Side-chain swaps in a nanobody against a Brassicaceae protease inhibitor

An arginine on a strand of the target, a protease inhibitor from the Brassicaceae, is the landmark of this site: all three CDRs of the starting nanobody reach it. The structures and outcomes described here are computed predictions, and none has been tested by experiment.

Target sequence: MSSECAGKNSWPELLGTNGDYAASVIERENSRVDAMVILDGTPVTGDFRCDRVRVRVNRNRIVVQVPTTG

Starting nanobody: QVQLVESGGGLVQPGGSLRLSCAASGFTFDDYDLNWYRQVPGQGLEWVTSIDDDGGTYYADSVKGRFTVSRDNPKSTVSLQMNSLKPEDTGVYYCMATRLDTDGRKHWGQGTQVTVSS

The two are predicted to dock like this:
Amino acid sequence: MSSECAGKNSWPELLGTNGDYAASVIERENSRVDAMVILDGTPVTGDFRCDRVRVRVNRNRIVVQVPTTG
Amino acid sequence: QVQLVESGGGLVQPGGSLRLSCAASGFTFDDYDLNWYRQVPGQGLEWVTSIDDDGGTYYADSVKGRFTVSRDNPKSTVSLQMNSLKPEDTGVYYCMATRLDTDGRKHWGQGTQVTVSS
Repeated sequence: MSSECAGKNSWPELLGTNGDYAASVIERENSRVDAMVILDGTPVTGDFRCDRVRVRVNRNRIVVQVPTTG
Repeated sequence: QVQLVESGGGLVQPGGSLRLSCAASGFTFDDYDLNWYRQVPGQGLEWVTSIDDDGGTYYADSVKGRFTVSRDNPKSTVSLQMNSLKPEDTGVYYCMATRLDTDGRKHWGQGTQVTVSS
């Protein structure tokens, strides 16, 4: 289990916000992270990364899952 | 291969207007969401507006009612009409393209400078 995810790694306060806004907040709050807006249910790789946050949104671009590093 | 090129930036007085344009190539424009971000001096990148592949528009609270995003799919362009400009709108404006139904890969333009100052 890696302990190398430095900085903030979870954004529960962004649930229900606009996904594009949320992605910009995430990258400002942890400069090591690239935040990517994707549609909930999109197939993604199964690997874990400390430098990636997937911001899962519905079709109206509203965040539907707490954004976390992985 | 993928290219996004912004234009239309410049110096404008407070209360003025500018129209930015972003020309895209190297991908199927109609399938992409288009976004405007800005880099404010001394601050990080700030999301400004998005227009999705169905034409739905989304705006940051700070620009609602003043900015209008539009897209012209036949010309592969996205535009940003900026009205009632304020000094705090000063920054480098970037066009960004992505698809929600993929891995979220972002394609960025080079940016165009907007300066709002008397």

Numbering is sequential along each chain and follows no antibody scheme. The arginine is target Arg61, which forms a salt bridge with binder Asp33 and packs against binder Tyr58 and Leu100. Beside it, target Arg59 pairs with binder Asp53 and Asp54. Leu100, in CDR3, also covers a hydrophobic patch of target Val37, Ile38, Leu39 and Val57, while its backbone hydrogen-bonds to Leu39 and Thr42. Binder Lys106 pairs with target Glu27 and Asp34, and binder Ser50 hydrogen-bonds to Asp20 on the target helix. Each variant is built from and compared with the current lead, initially this starting design. All swaps are in the binder.

The variant D54E, L100F, D101S is predicted to be strongly deleterious. The model cannot place it reliably, so its new contacts are unknown. The aromatic ring may be too bulky for the patch that held Leu100, but the lengthened acid at 54 and the charge removed at 101 could also contribute.

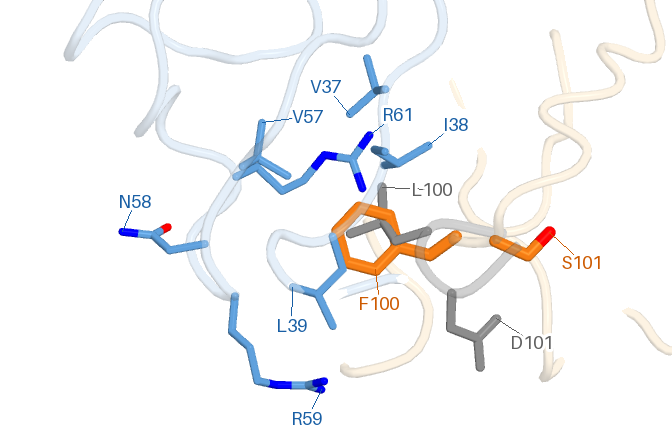
L100F and D101S near target Val37, Leu39, Arg59 and Arg61, with old side chains in gray, new ones in orange and target residues in blue. Dashes in these pictures mark polar contacts in a single prediction; the description keeps to bonds found in a majority of the models.

Y58F with D101E comes out ahead in the prediction and becomes the current lead. In CDR2, Phe58 packs against target Asn60 and Arg61 as tyrosine did, suggesting that the hydroxyl is dispensable. Asp101 only grazed target Thr42, whereas Glu101, one methylene longer, forms a salt bridge with Arg59. Binder Trp47 also gains a backbone hydrogen bond to target Ser24, and Lys106 now packs against target Met36. The salt bridge is a plausible source of the gain, though neither swap is tested alone.

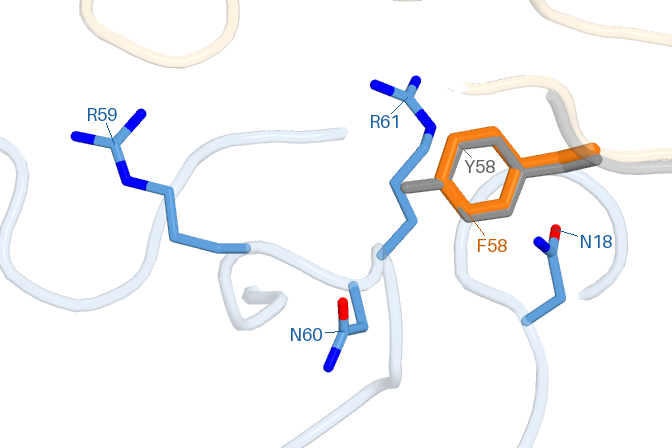
Y58F beside target Asn18, Arg59, Asn60 and Arg61.

Combining F58L, T102V and D103E gives what is expected to be a much weaker binder. Leu58 keeps target Arg61 but loses Asn60, Val102 remains peripheral, and the bond from Trp47 to target Ser24 disappears. Glu103, in contrast, packs against target Val44, hydrogen-bonds to the Thr45 backbone and pairs with Arg54, where aspartate only brushed Met36 and Ile38. Losing the flat ring at 58 may outweigh these additions.

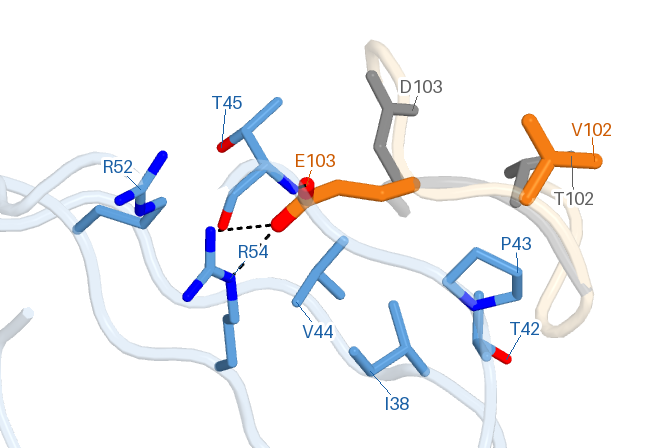
D103E and T102V with target Thr42, Val44, Thr45 and Arg54.

F58G with T102M underperforms badly in silico, and no dependable complex emerges. Glycine removes the side chain that lay against target Asn60 and Arg61 and makes the backbone more flexible, while methionine adds bulk at the edge of the interface.

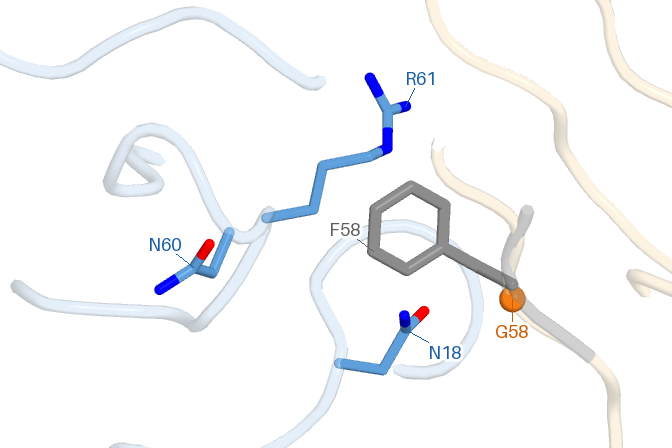
F58G next to target Asn18, Asn60 and Arg61.

The swaps F58D, L100R and G104D are predicted to be severely damaging. The binding geometry is unresolved, but each puts a charge where the lead has none. Arg100 looks especially ill suited, since it would face the hydrophobic patch with the like charge of target Arg61 close by.

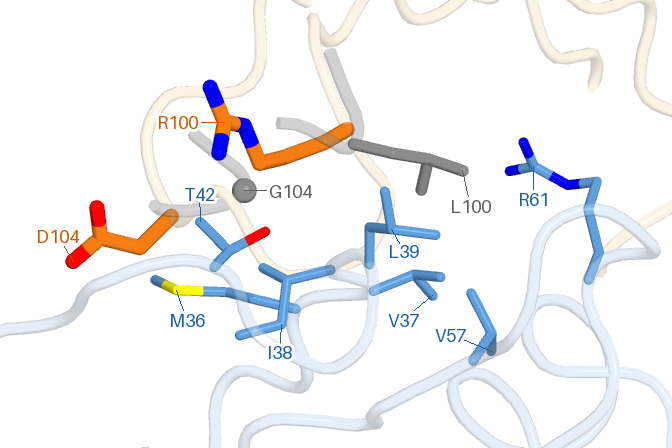
L100R and G104D, laid onto the current lead's pose, near target Met36, Val37, Leu39 and Arg61.

With D33E and K106A, the variant falls far behind in the prediction and cannot be positioned with confidence. Alanine cannot reproduce the salt bridges of Lys106 to target Glu27 and Asp34, its hydrogen bond to the Ala35 backbone or its packing against Met36. In CDR1, the longer Glu33 may also fit less well against target Arg61.

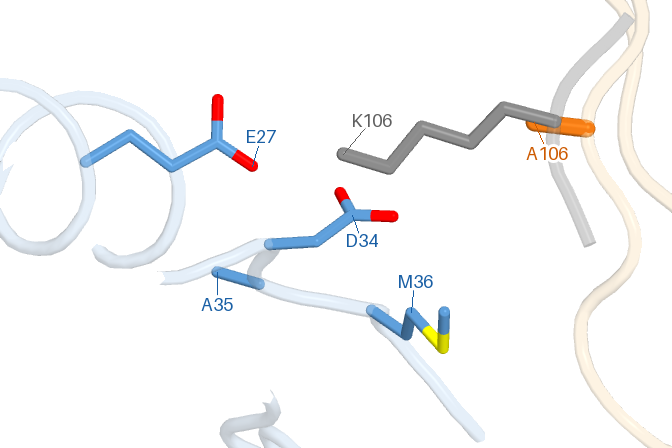
K106A, laid onto the current lead's pose, with target Glu27, Asp34, Ala35 and Met36.

L100I with D103F is expected to make a far weaker binder. Ile100 retains target Val37, Ile38 and Leu39, including the backbone bond to Leu39, but loses Val57, Arg61 and the bond to Thr42. Phe103 only skims target Met36 and Val44, and Glu101 loses its salt bridge to Arg59. Isoleucine branches next to the backbone, which may disturb how CDR3 sits.

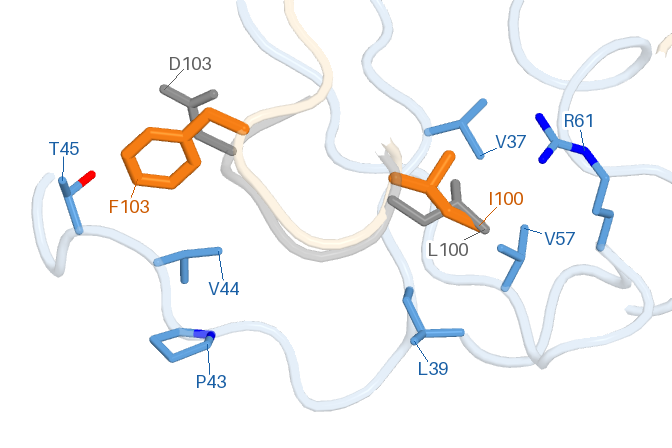
L100I and D103F among target Val37, Leu39, Val44, Val57 and Arg61.

For S50W, F58Y and D103I, the predicted effect is strongly deleterious. No reliable pose is available to explain it. Tyrosine at 58 was accommodated in the starting design, so a likelier cause is tryptophan crowding the spot where the small Ser50 bonded to target Asp20, though Ile103 cannot be excluded.

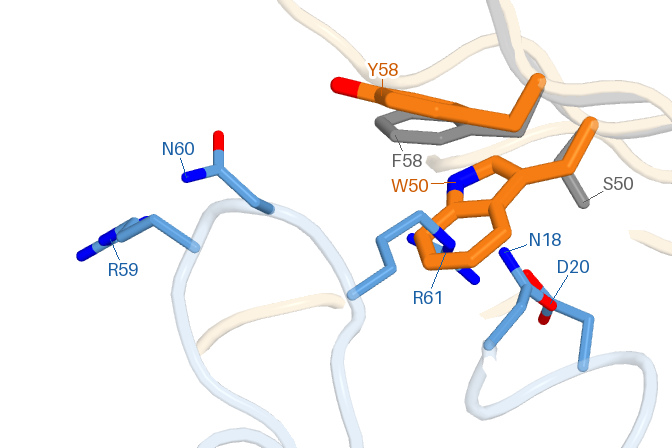
S50W and F58Y, laid onto the current lead's pose, beside target Asp20, Asn60 and Arg61.

D103Y with G104L comes out far behind in the prediction, with its placement uncertain. Both original residues touched the target strand around Met36 and Ile38 only lightly. Glycine may nevertheless matter by letting CDR3 turn tightly or lie close to that strand.

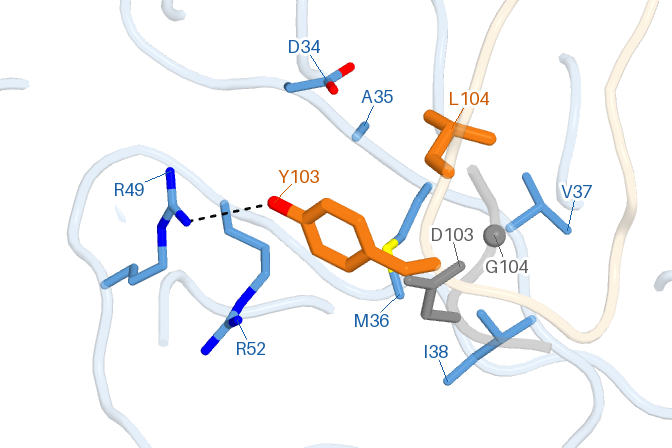
D103Y and G104L near target Met36, Val37, Ile38 and Arg52.

Pairing G104F with K106R is predicted to be highly damaging, and again the complex is poorly defined. Arginine keeps the positive charge, but its broad guanidinium group may not fit where lysine meets target Glu27, Asp34 and Ala35. Replacing Gly104 with a large ring could equally be responsible.

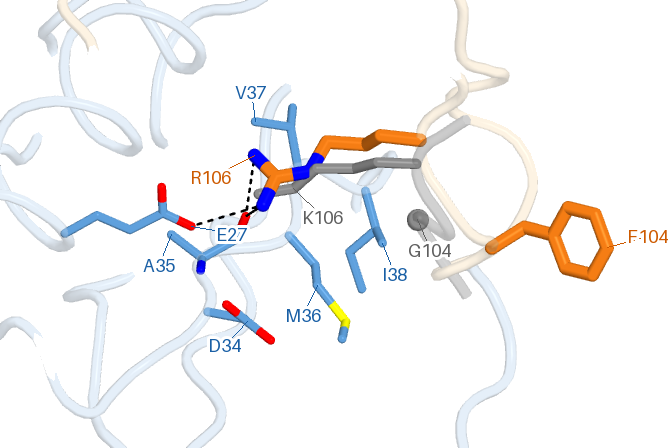
K106R and G104F with target Glu27, Asp34, Ala35 and Met36.

The variant D52A, F58T, E101I underperforms by a wide margin in silico and yields no trustworthy pose. It gives up an acid near target Arg61, the ring against Asn60 and Arg61, and the salt bridge to Arg59, so the loss may be cumulative.

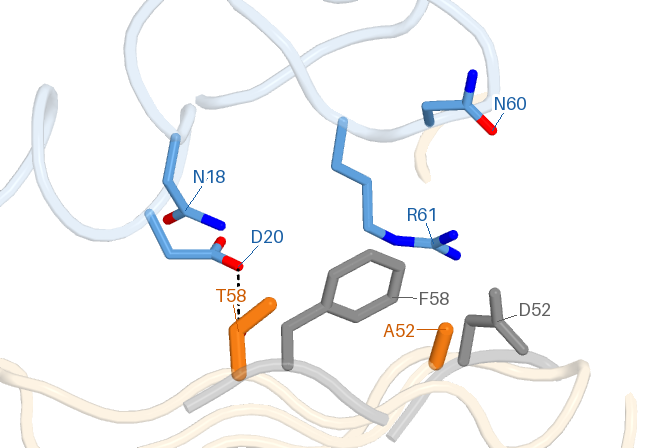
F58T and D52A near target Asp20, Asn60 and Arg61.

F58R with L100V is expected to be a much weaker binder. Its contacts cannot be read with confidence. Arg58 would bring a positive charge up to target Arg61, and valine, short and branched near the backbone, probably covers the hydrophobic patch poorly.

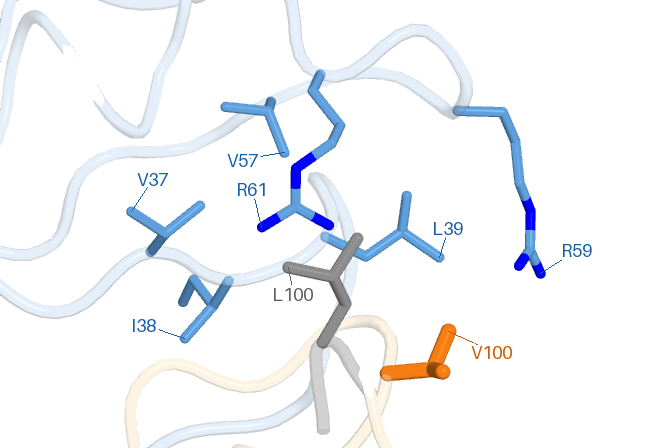
L100V, laid onto the current lead's pose, with target Val37, Ile38, Leu39 and Val57.

N35Q with D103E is predicted to be beneficial, and both swaps are carried forward. Gln35, like asparagine, makes only slight contact with target Asp20 and Arg61. Glu103 again reaches target Val44, the Thr45 backbone and Arg54, while Trp47 again loses its bond to Ser24. The longer acid probably supplies the gain, which suggests that the earlier variant containing it suffered from F58L or T102V.

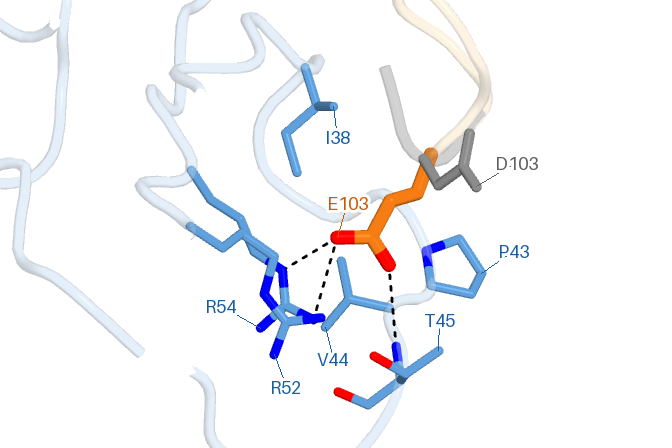
D103E with target Val44, Thr45, Arg52 and Arg54.

Together, S50T, L100M and T102A outperform the current lead in silico and give the new lead. Thr50 keeps the hydrogen bond to target Asp20 and, with its extra methyl group, packs against Arg61. Met100 gives up target Val57 and Arg61 but holds Val37, Ile38, Leu39 and the backbone bonds to Leu39 and Thr42. Ala102 just brushes target Thr42. Since Ile100 also lost Val57 and Arg61, the difference may lie in methionine's flexible, unbranched chain preserving the backbone fit, although the accompanying swaps differ too.

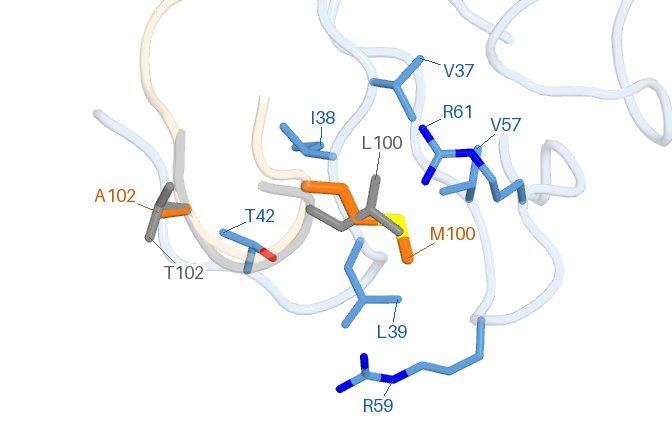
L100M and T102A near target Val37, Ile38, Leu39 and Thr42.

Introducing D33V, D52N and E101K is predicted to be deleterious. Asn52 gains a hydrogen bond and packing with target Arg61, but Val33 forfeits the salt bridge to it. Lys101 rests against target Leu39 and places a like charge near Arg59, the former partner of Glu101. Poorer charge matching with the arginines is the likely cost.

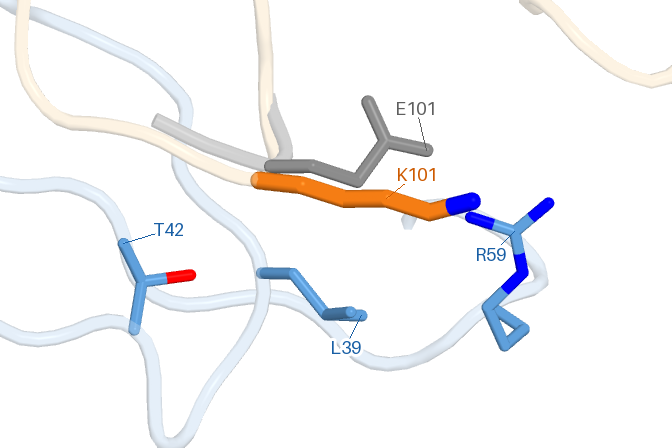
E101K beside target Leu39, Thr42 and Arg59.

T50S, F58Y and M100L, which restore starting residues, come out behind in the prediction. Ser50 still bonds to target Asp20 but no longer packs against Arg61, and Tyr58 makes the same contacts as phenylalanine. Leu100 regains target Val57 but lacks the bond to Thr42. Because Ala102 stays in place, the result supports Thr50, Phe58 and Met100 as a group, without separating them.

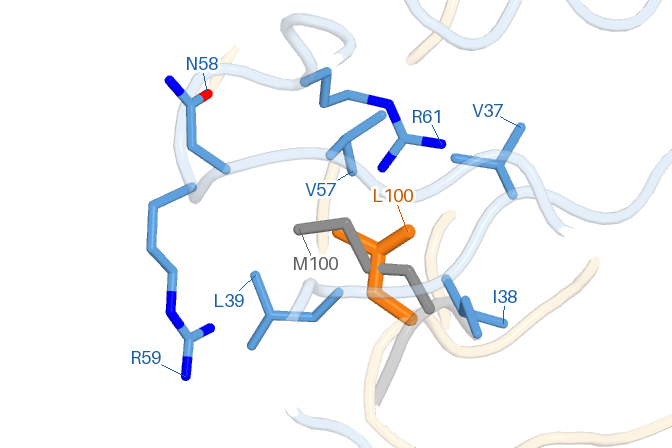
M100L among target Val37, Ile38, Leu39, Val57 and Arg61.

The combination T50Q, F58L, R105H is predicted to be severely damaging, and the model settles on no credible complex. Glutamine may be too long for the space by target Asp20, and leucine again removes the ring at 58. Arg105 had only marginal contact with target Met36.

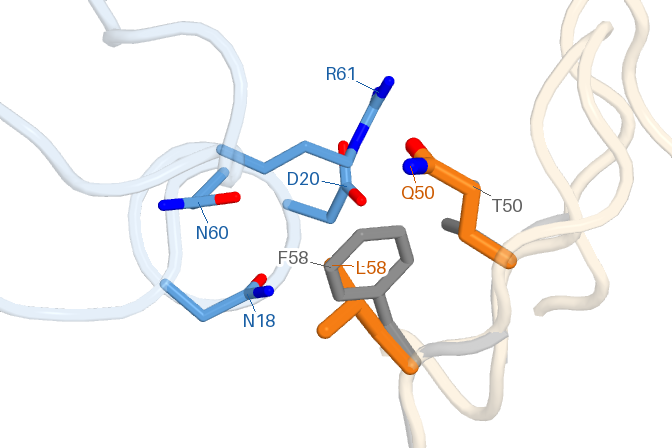
F58L and T50Q, laid onto the current lead's pose, near target Asp20, Asn60 and Arg61.

E101L with R105Y is expected to be a weaker binder. Leu101 trades the salt bridge to target Arg59 for packing against Leu39, while Tyr105, like arginine, scarcely meets target Met36. Hydrophobic contact at 101 appears not to make up for the lost charge pair.

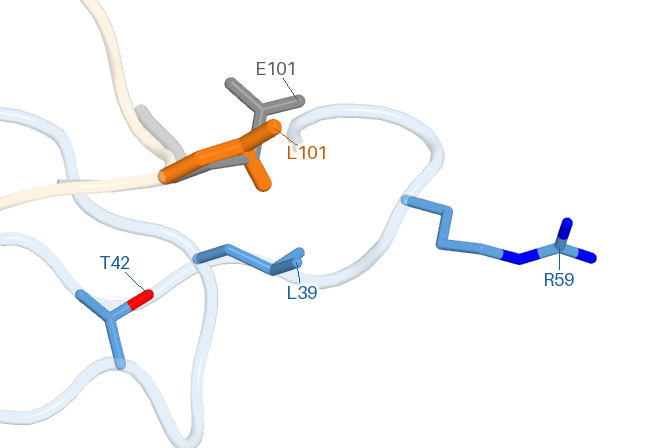
E101L with target Leu39, Thr42 and Arg59.

The best design overall carries N35Q, S50T, Y58F, L100M, D101E, T102A and D103E and is predicted to be a much stronger binder than the start. Its interface is modelled with confidence, and in this structure Gln35 also hydrogen-bonds to target Asp20.

Final nanobody: QVQLVESGGGLVQPGGSLRLSCAASGFTFDDYDLQWYRQVPGQGLEWVTTIDDDGGTFYADSVKGRFTVSRDNPKSTVSLQMNSLKPEDTGVYYCMATRMEAEGRKHWGQGTQVTVSS

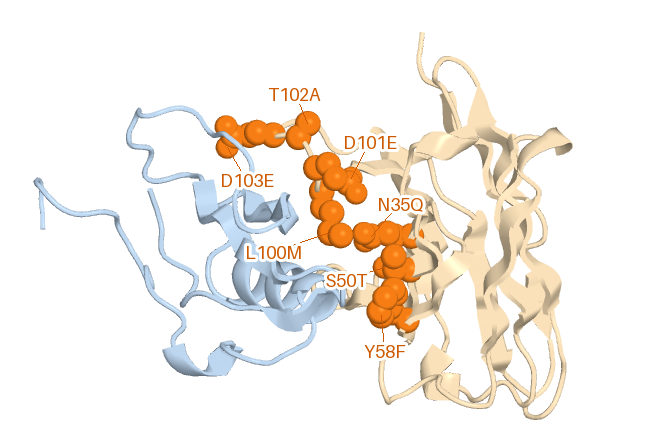
The final complex, with the target in pale blue, the binder in pale orange and the side chains that differ from the start as orange spheres.

The predictions favor a binder that answers this target's charges with side chains of suitable length: Asp33 for target Arg61, Glu101 for Arg59, Glu103 for Arg54, and Lys106 for Glu27 and Asp34. They favor methionine, or otherwise leucine, at binder position 100, covering target Val37, Ile38 and Leu39 with its backbone bonded to Leu39. Position 58 does best with an aromatic ring against target Asn60 and Arg61, and position 50 with a small hydroxyl-bearing residue for target Asp20. Framework residues Leu45 and Trp47, never varied, hold the target helix at Arg28 and around Tyr21.

Since swaps always come in groups, the cautions are inferences. The predictions disfavor a nonaromatic residue at 58, a long or bulky one at 50, and an aromatic, charged or beta-branched one at 100. They also argue against replacing Gly104 or Lys106, removing the acids at 33, 101 and 103, or adding positive charge beside the target's arginines.